# Reading a minibinder's interface with FliS

The starting design is a 71-residue minibinder that lays three helices against the flagellar secretion chaperone FliS from Epsilonproteobacteria. All structures and binding effects described here are computed, not measured.

Target sequence: MTSNLAYNTYAQNNIGVESPEKLIQMMYEGILRFNMQAKRSMNENDIERRTYWINRSSAVISELINVLDYNQGDVSHYLAGLYTYQLRLLVEANLHNDSTKLDEINQVFKGLLEAWKESTNVASQA

Starting design: DPALELFEEQVEEVEEEVDELDDERSPVAREAARFFRENGPDVAGTLLSMSLETKEGMRDFILEDAEDELQ

Here is the predicted structure of the unmutated complex.
Amino acid sequence: MTSNLAYNTYAQNNIGVESPEKLIQMMYEGILRFNMQAKRSMNENDIERRTYWINRSSAVISELINVLDYNQGDVSHYLAGLYTYQLRLLVEANLHNDSTKLDEINQVFKGLLEAWKESTNVASQA
Amino acid sequence: DPALELFEEQVEEVEEEVDELDDERSPVAREAARFFRENGPDVAGTLLSMSLETKEGMRDFILEDAEDELQ
Repeated sequence: MTSNLAYNTYAQNNIGVESPEKLIQMMYEGILRFNMQAKRSMNENDIERRTYWINRSSAVISELINVLDYNQGDVSHYLAGLYTYQLRLLVEANLHNDSTKLDEINQVFKGLLEAWKESTNVASQA
Repeated sequence: DPALELFEEQVEEVEEEVDELDDERSPVAREAARFFRENGPDVAGTLLSMSLETKEGMRDFILEDAEDELQ
């Protein structure tokens, strides 16, 4: 009767190690990776994989929108608008097979990733 | 965690490719990065309220694809 409890404890310990700051960093990093895989799929003319990776990127960006705390005022509204614009670029990238839209998205999120690391000191605290 | 290590290796490759894009970033990218830096505490406040269940689910989502990248 104890094996399921012990297993859940092990799974929690392995998964719950990252700080909240690290998770946001990983979400930005995931977006970069998914968009690059979509770009590679475009270069291979693989429409199904292109759409798969764009949908994965969209899911992460949508979750960033979903977690916004609108009690934080104008900042959360700015972020919602910024993230929504990125979702529109993803739709355009897929609709027109346009990798330049993926490049534009990644330029945004690379800049956000760098700013996030500087603001939260995630790497410097290691 | 082998999945996390693979993910981070893949991200390093992606970041290098993004850095090879034209030095001129889009106006949106520059504005967004400046906004994050100028409003750091408030940005952190709105994003770090994420629930534990959301954090665990999103982590798994991000790492799941590391194994699917090539096959």

Binder helix 1 crosses target M26, E29 and R33. Helix 2 covers hydrophobic target residues including L79 and W116, and helix 3 runs from target P20 toward R56. Mutations are always in the binder, and each variant is made from, and compared with, the best design so far.

## Contacts along the three helices

How does V18->T + R25->F + N39->W compare with the starting design? Its predicted affinity falls far short. Binder position 18 keeps target K110 but loses N106, while the new rings meet target Q107 and V75. Binder A32 also loses target L82, and no single mutation can be blamed.

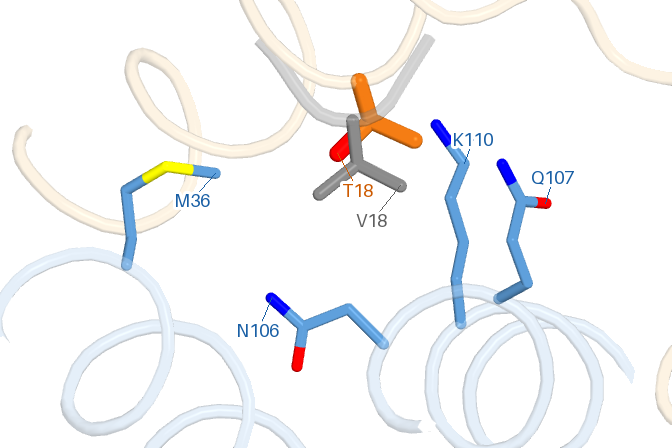
V18->T near target N106 and K110, with the old side chain gray, the new one orange and target residues blue. In every panel, a dashed line is a polar contact in that particular model; a bond that most other predictions lack is treated as absent in the text.

Is it true that L47->F + F61->Q + D65->V leaves binding about equal? No, predicted binding is worse. Binder F47 reaches further, to target L64, V67, L68 and L79, but position 61 loses target F34 and V60, and position 65 loses its salt bridge to target R56. Those losses may outweigh the added packing.

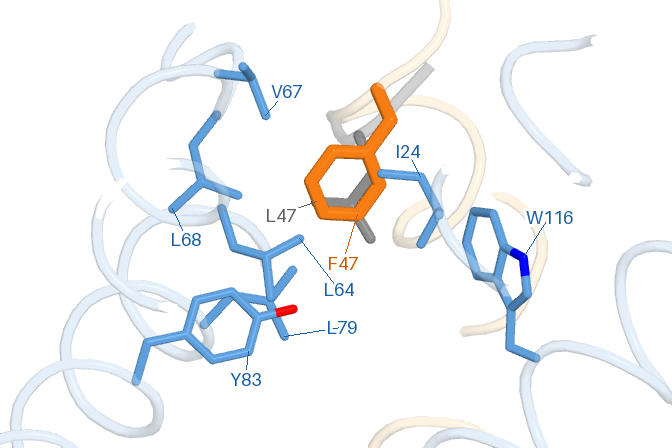
L47->F among target I24, L64, V67, L68, L79 and W116.

Does V14->W + F61->W + A66->D compromise binding? Yes, it is predicted to. The tryptophans give up contact with target L32, F34 and V60, although binder D66 gains a salt bridge to target R49. The larger rings may fit these surfaces poorly.

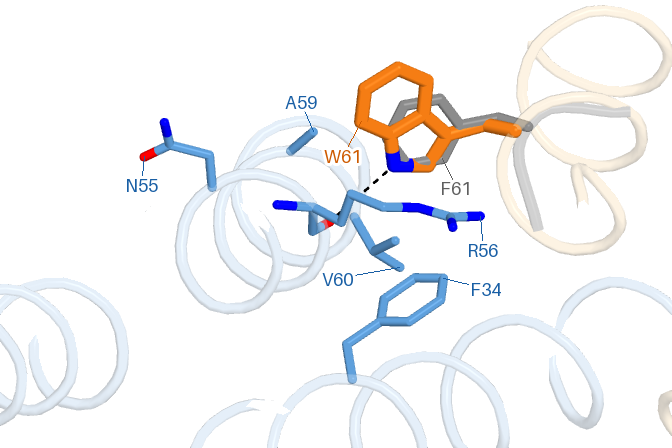
F61->W beside target F34, R56, A59 and V60.

How does E31->I compare in affinity? It closely matches the starting design in the prediction and is not kept. Both side chains only graze target Y78, so a hydrophobic replacement probably has little to gain.

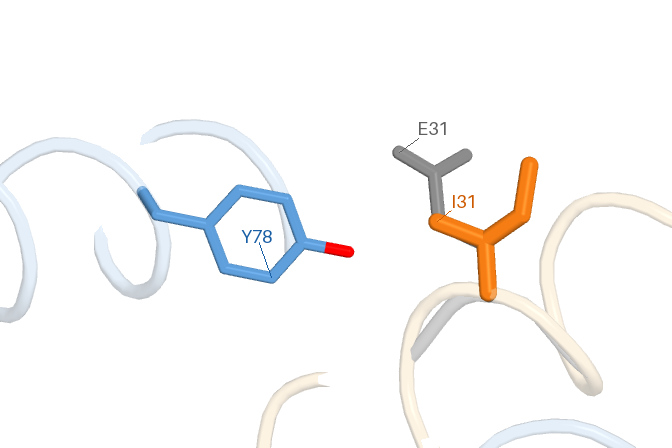
E31->I next to target Y78.

## Helix 1 against target E29

True or false: F7->M binds about as well as the starting design? False; it is predicted to bind better and is carried forward. Methionine keeps target M26, E29 and R33 but loses G30. Binder E15 moves away from the like charge of target E29 as binder E8 approaches it, so the contacts offer no clear explanation.

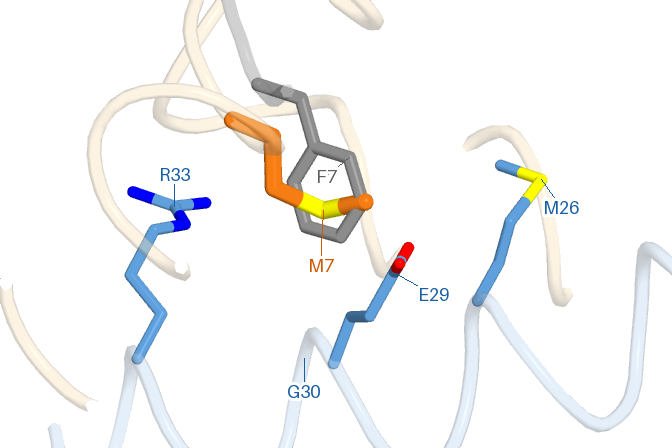
F7->M against target M26, E29, G30 and R33.

Does V11->K weaken binding? Yes, predicted binding drops sharply. Valine rests against target E29; lysine adds a salt bridge there but also approaches target K117. Repulsion, with the loss of binder L4's contact with target M26, may cost more than the bridge returns.

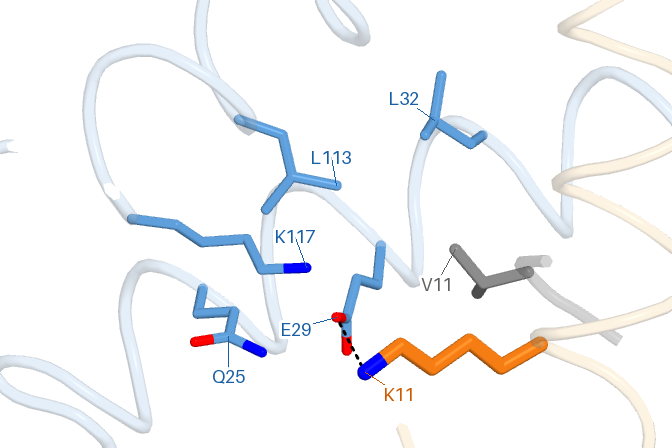
V11->K near target E29 and K117.

## The rim and the target's loops

How does R25->K + N39->I + L52->W compare with the best design so far? It is predicted to fall short. Binder I39 sits more firmly on target V75, but binder K25 only brushes the target and W52 finds no lasting partner. A lost backbone hydrogen bond between binder T46 and target D69 may contribute.

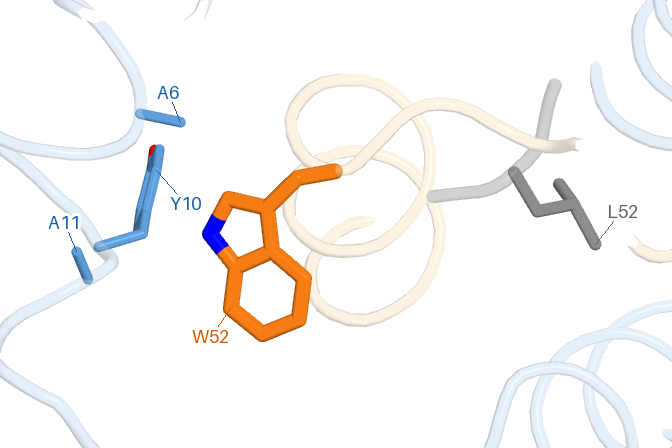
L52->W with target A6, Y10 and A11, the old binder laid onto the new pose.

Is binding about equal after R59->Q? No, it is computed to be worse. Arginine lies against target E18 and forms a salt bridge with it, whereas glutamine only hydrogen-bonds to its backbone. The charge pairing appears to matter.

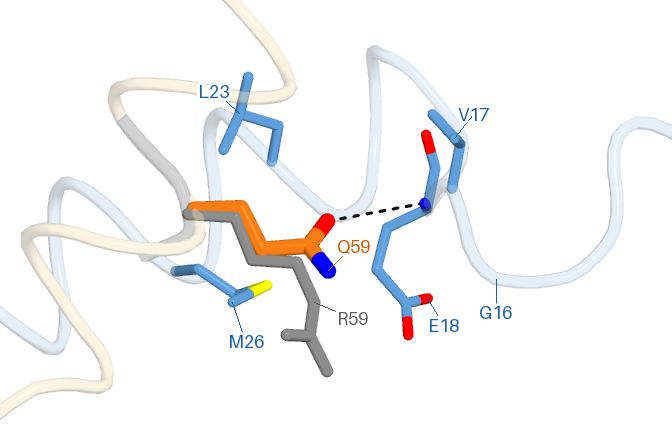
R59->Q near target V17, E18 and L23.

Does D42->Y compromise binding? No, predicted binding is about the same, and the mutation is not kept. Aspartate and tyrosine both lean on target V75, and the ring finds no additional partner.

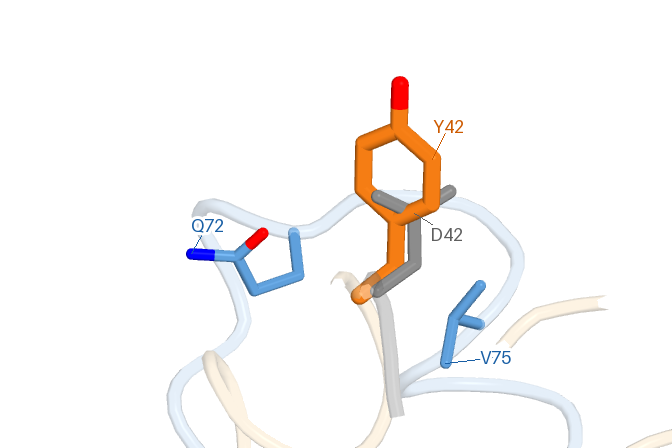
D42->Y beside target Q72 and V75.

## Helix 2 around target Y28 and W116

Where does F36->K stand against the best design so far? Far below it in predicted affinity. Phenylalanine nestles among target Y28, L79, L112 and A115. Lysine hydrogen-bonds to target Y28 and reaches W116 but loses both leucines, and burying a charge here is probably costly.

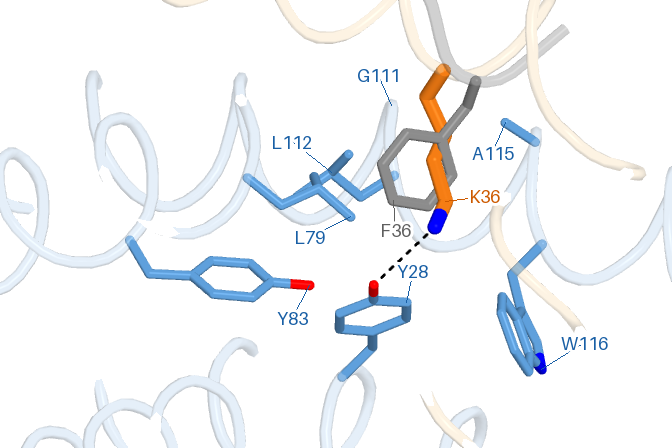
F36->K among target Y28, L79, L112, A115 and W116.

True or false: V43->Y + S49->H + L52->Y makes little difference? False; modelled binding is worse. Binder Y43 reaches target I24, L68 and L79, binder H49 hydrogen-bonds to target D69, and binder Y52 meets target V17. Yet binder A44 loses target W116, suggesting that added bulk disturbs the helix's seating.

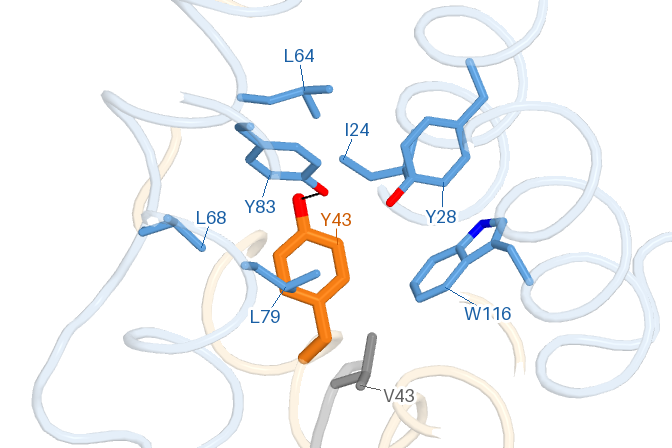
V43->Y among target I24, L68, L79 and W116.

## The flanks of the interface

Does R59->V harm binding? Yes, severely, according to the prediction. Valine touches target V17 but gives up E18 altogether. Glutamine at least kept a backbone hydrogen bond there, which may explain its smaller penalty.

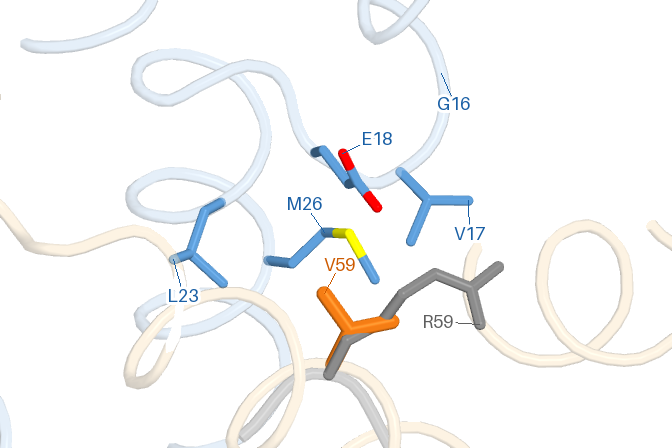
R59->V near target V17 and E18.

How does M7->F + T46->V + A66->V compare? It is predicted to outperform the best design so far, and all three mutations are carried forward. Restored binder F7 regains target G30. Binder V46 trades hydrogen bonding with target D69 for light contact with target L68, V75 and L79, while binder V66, like alanine, only skims target R33. Since methionine was favored earlier, the gain may come from the valines, but neither is tested alone.

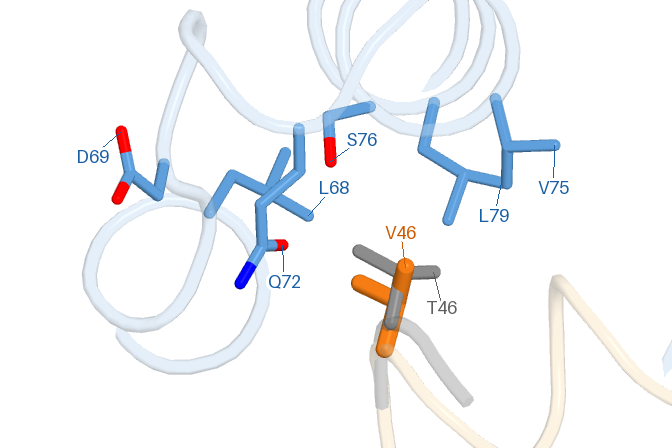
T46->V near target L68, D69, Q72, V75 and L79.

Does E15->D + L21->T + D42->V bind about equally well? No, it is expected to bind worse. Binder position 15 switches its salt bridge from target K117 to K110, and position 42 stays on target V75. Binder T21 loses most of leucine's contact with target D103 and Q107, one possible cause.

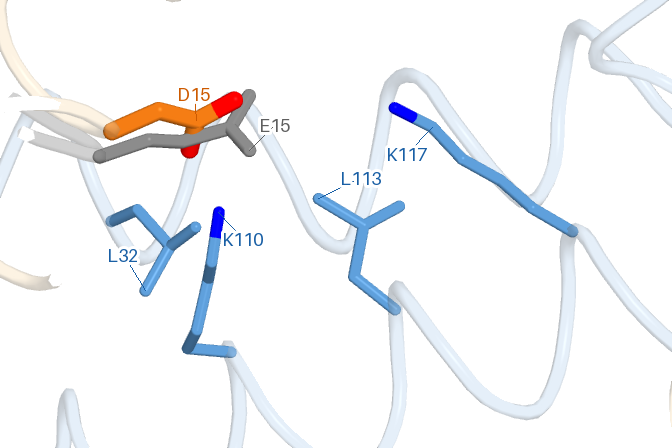
E15->D near target K110 and K117.

## Helix 3 from target P20 to R56

Does K55->L compromise binding? It doesn't; it strengthens predicted binding and is carried forward. Leucine keeps lysine's contacts with target P20 and L23, while binder L48 takes over the contact with target I24. This nonpolar patch probably suits an uncharged side chain better.

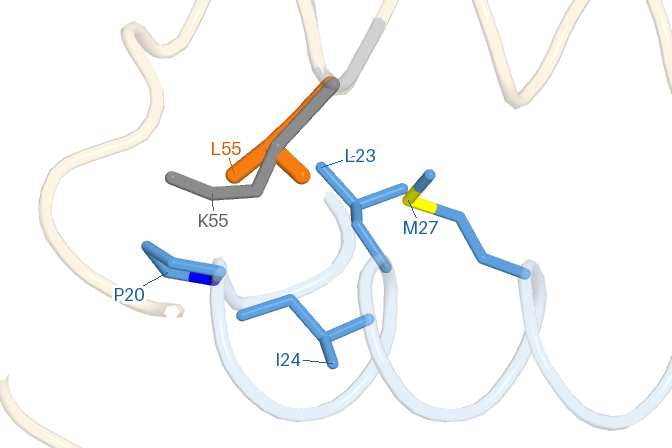
K55->L against target P20, L23 and I24.

How does E64->S measure up to the best design so far? It is a close match in predicted affinity and is not kept. A hydrogen bond replaces the salt bridge to target R56, which suggests that this particular charge pair is dispensable.

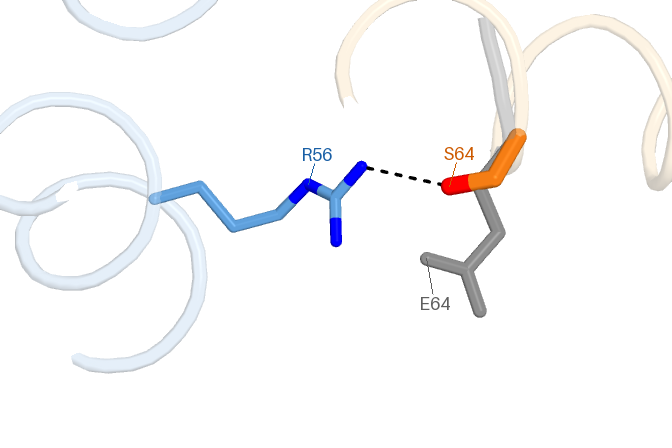
E64->S beside target R56.

True or false: Q10->E + R25->K + F61->Y leaves affinity about equal? True, as computed, and the variant is set aside. Binder position 10 exchanges a hydrogen bond for a salt bridge with target R33, and binder K25 has no stable partner. Binder Y61 loses target F34 but keeps A59 and V60 and adds a hydrogen bond to target R56, perhaps an even trade.

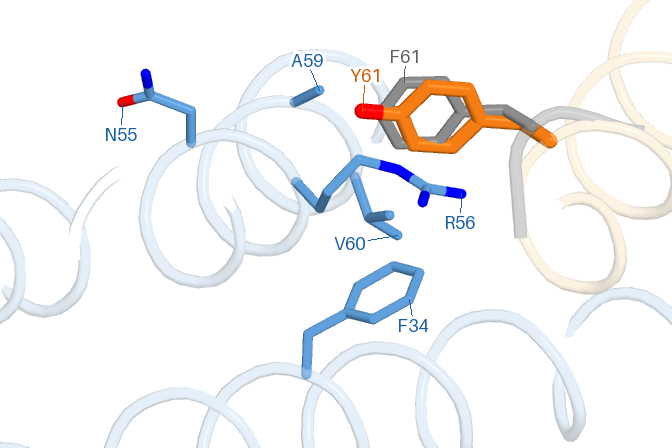
F61->Y beside target F34, R56, A59 and V60.

## The hydrophobic surface around target I24 and Y28

Does F36->Y impair binding? No, predicted binding is essentially unchanged, and phenylalanine stays. Tyrosine keeps the ring's contacts and hydrogen-bonds to target Y28 and Y83. Those bonds may just repay the cost of burying a hydroxyl.

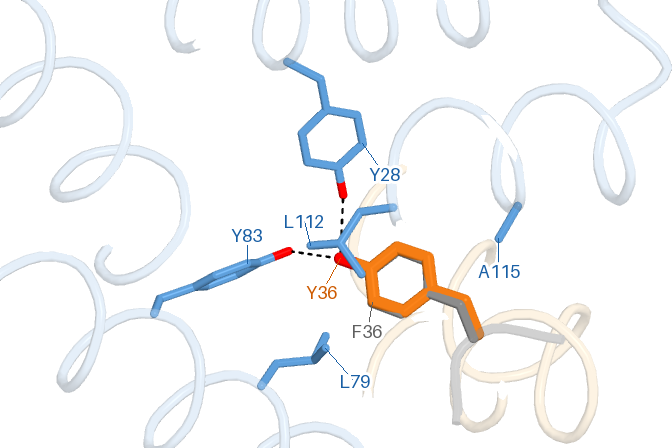
F36->Y among target Y28, L79, Y83 and L112.

How does M50->V + L55->A + E64->D compare with the best design so far? Its predicted affinity falls short. Binder position 50 loses target I24 and M27 while gaining L23, position 55 loses target P20, and position 64 hardly reaches target R56. All three side chains are shorter and may leave the interface underfilled.

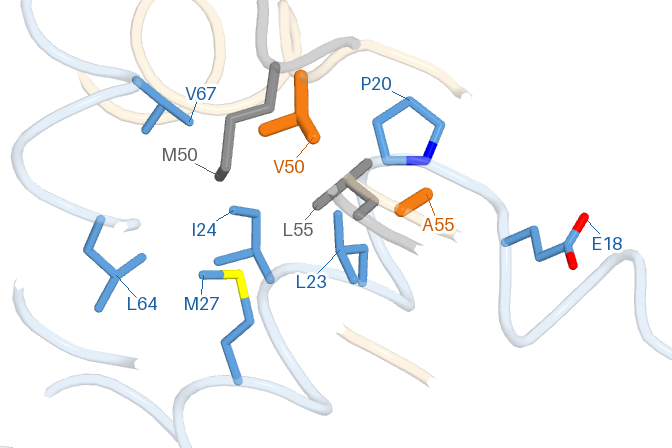
M50->V + L55->A near target P20, L23, I24, M27 and V67.

## What FliS wants from a binder

The best design overall carries T46->V + K55->L + A66->V and is predicted to bind far better than the start, with a confidently modelled interface.

Final design: DPALELFEEQVEEVEEEVDELDDERSPVAREAARFFRENGPDVAGVLLSMSLETLEGMRDFILEDVEDELQ

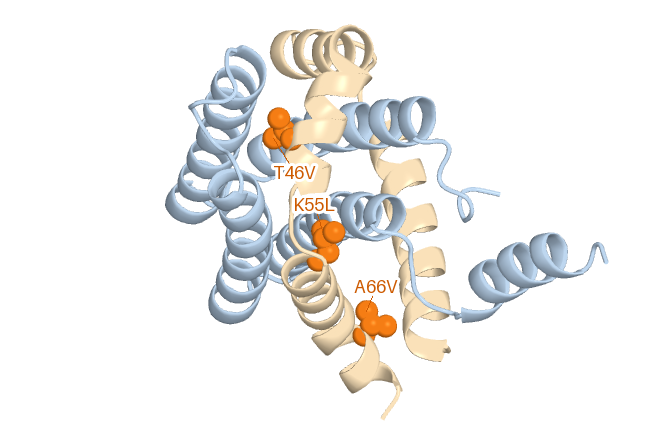
The final complex, with the target pale blue, the binder pale orange and side chains that differ from the start as orange spheres.

The predictions favor a closely fitted hydrophobic interface. Binder position 36 calls for phenylalanine or tyrosine against target Y28, L79 and L112. Position 55 prefers leucine to lysine against target P20 and L23, and position 7 accepts methionine or phenylalanine, with methionine ahead in the direct comparison. The best-supported charge pair is binder R59 with target E18.

Evidence from combined mutations is less certain. It favors valine at binder positions 46 and 66, methionine at 50, phenylalanine or tyrosine at 61, and keeping binder V18, L21 and D65. Binder positions 31, 42 and 64 tolerate the single mutations tried, without gain.

The predictions argue against lysine at binder position 11 or 36, against replacing binder R59, and, more tentatively, against adding several bulky side chains at once. A new contact seems worth having only if it costs little in existing packing and nearby charge repulsion.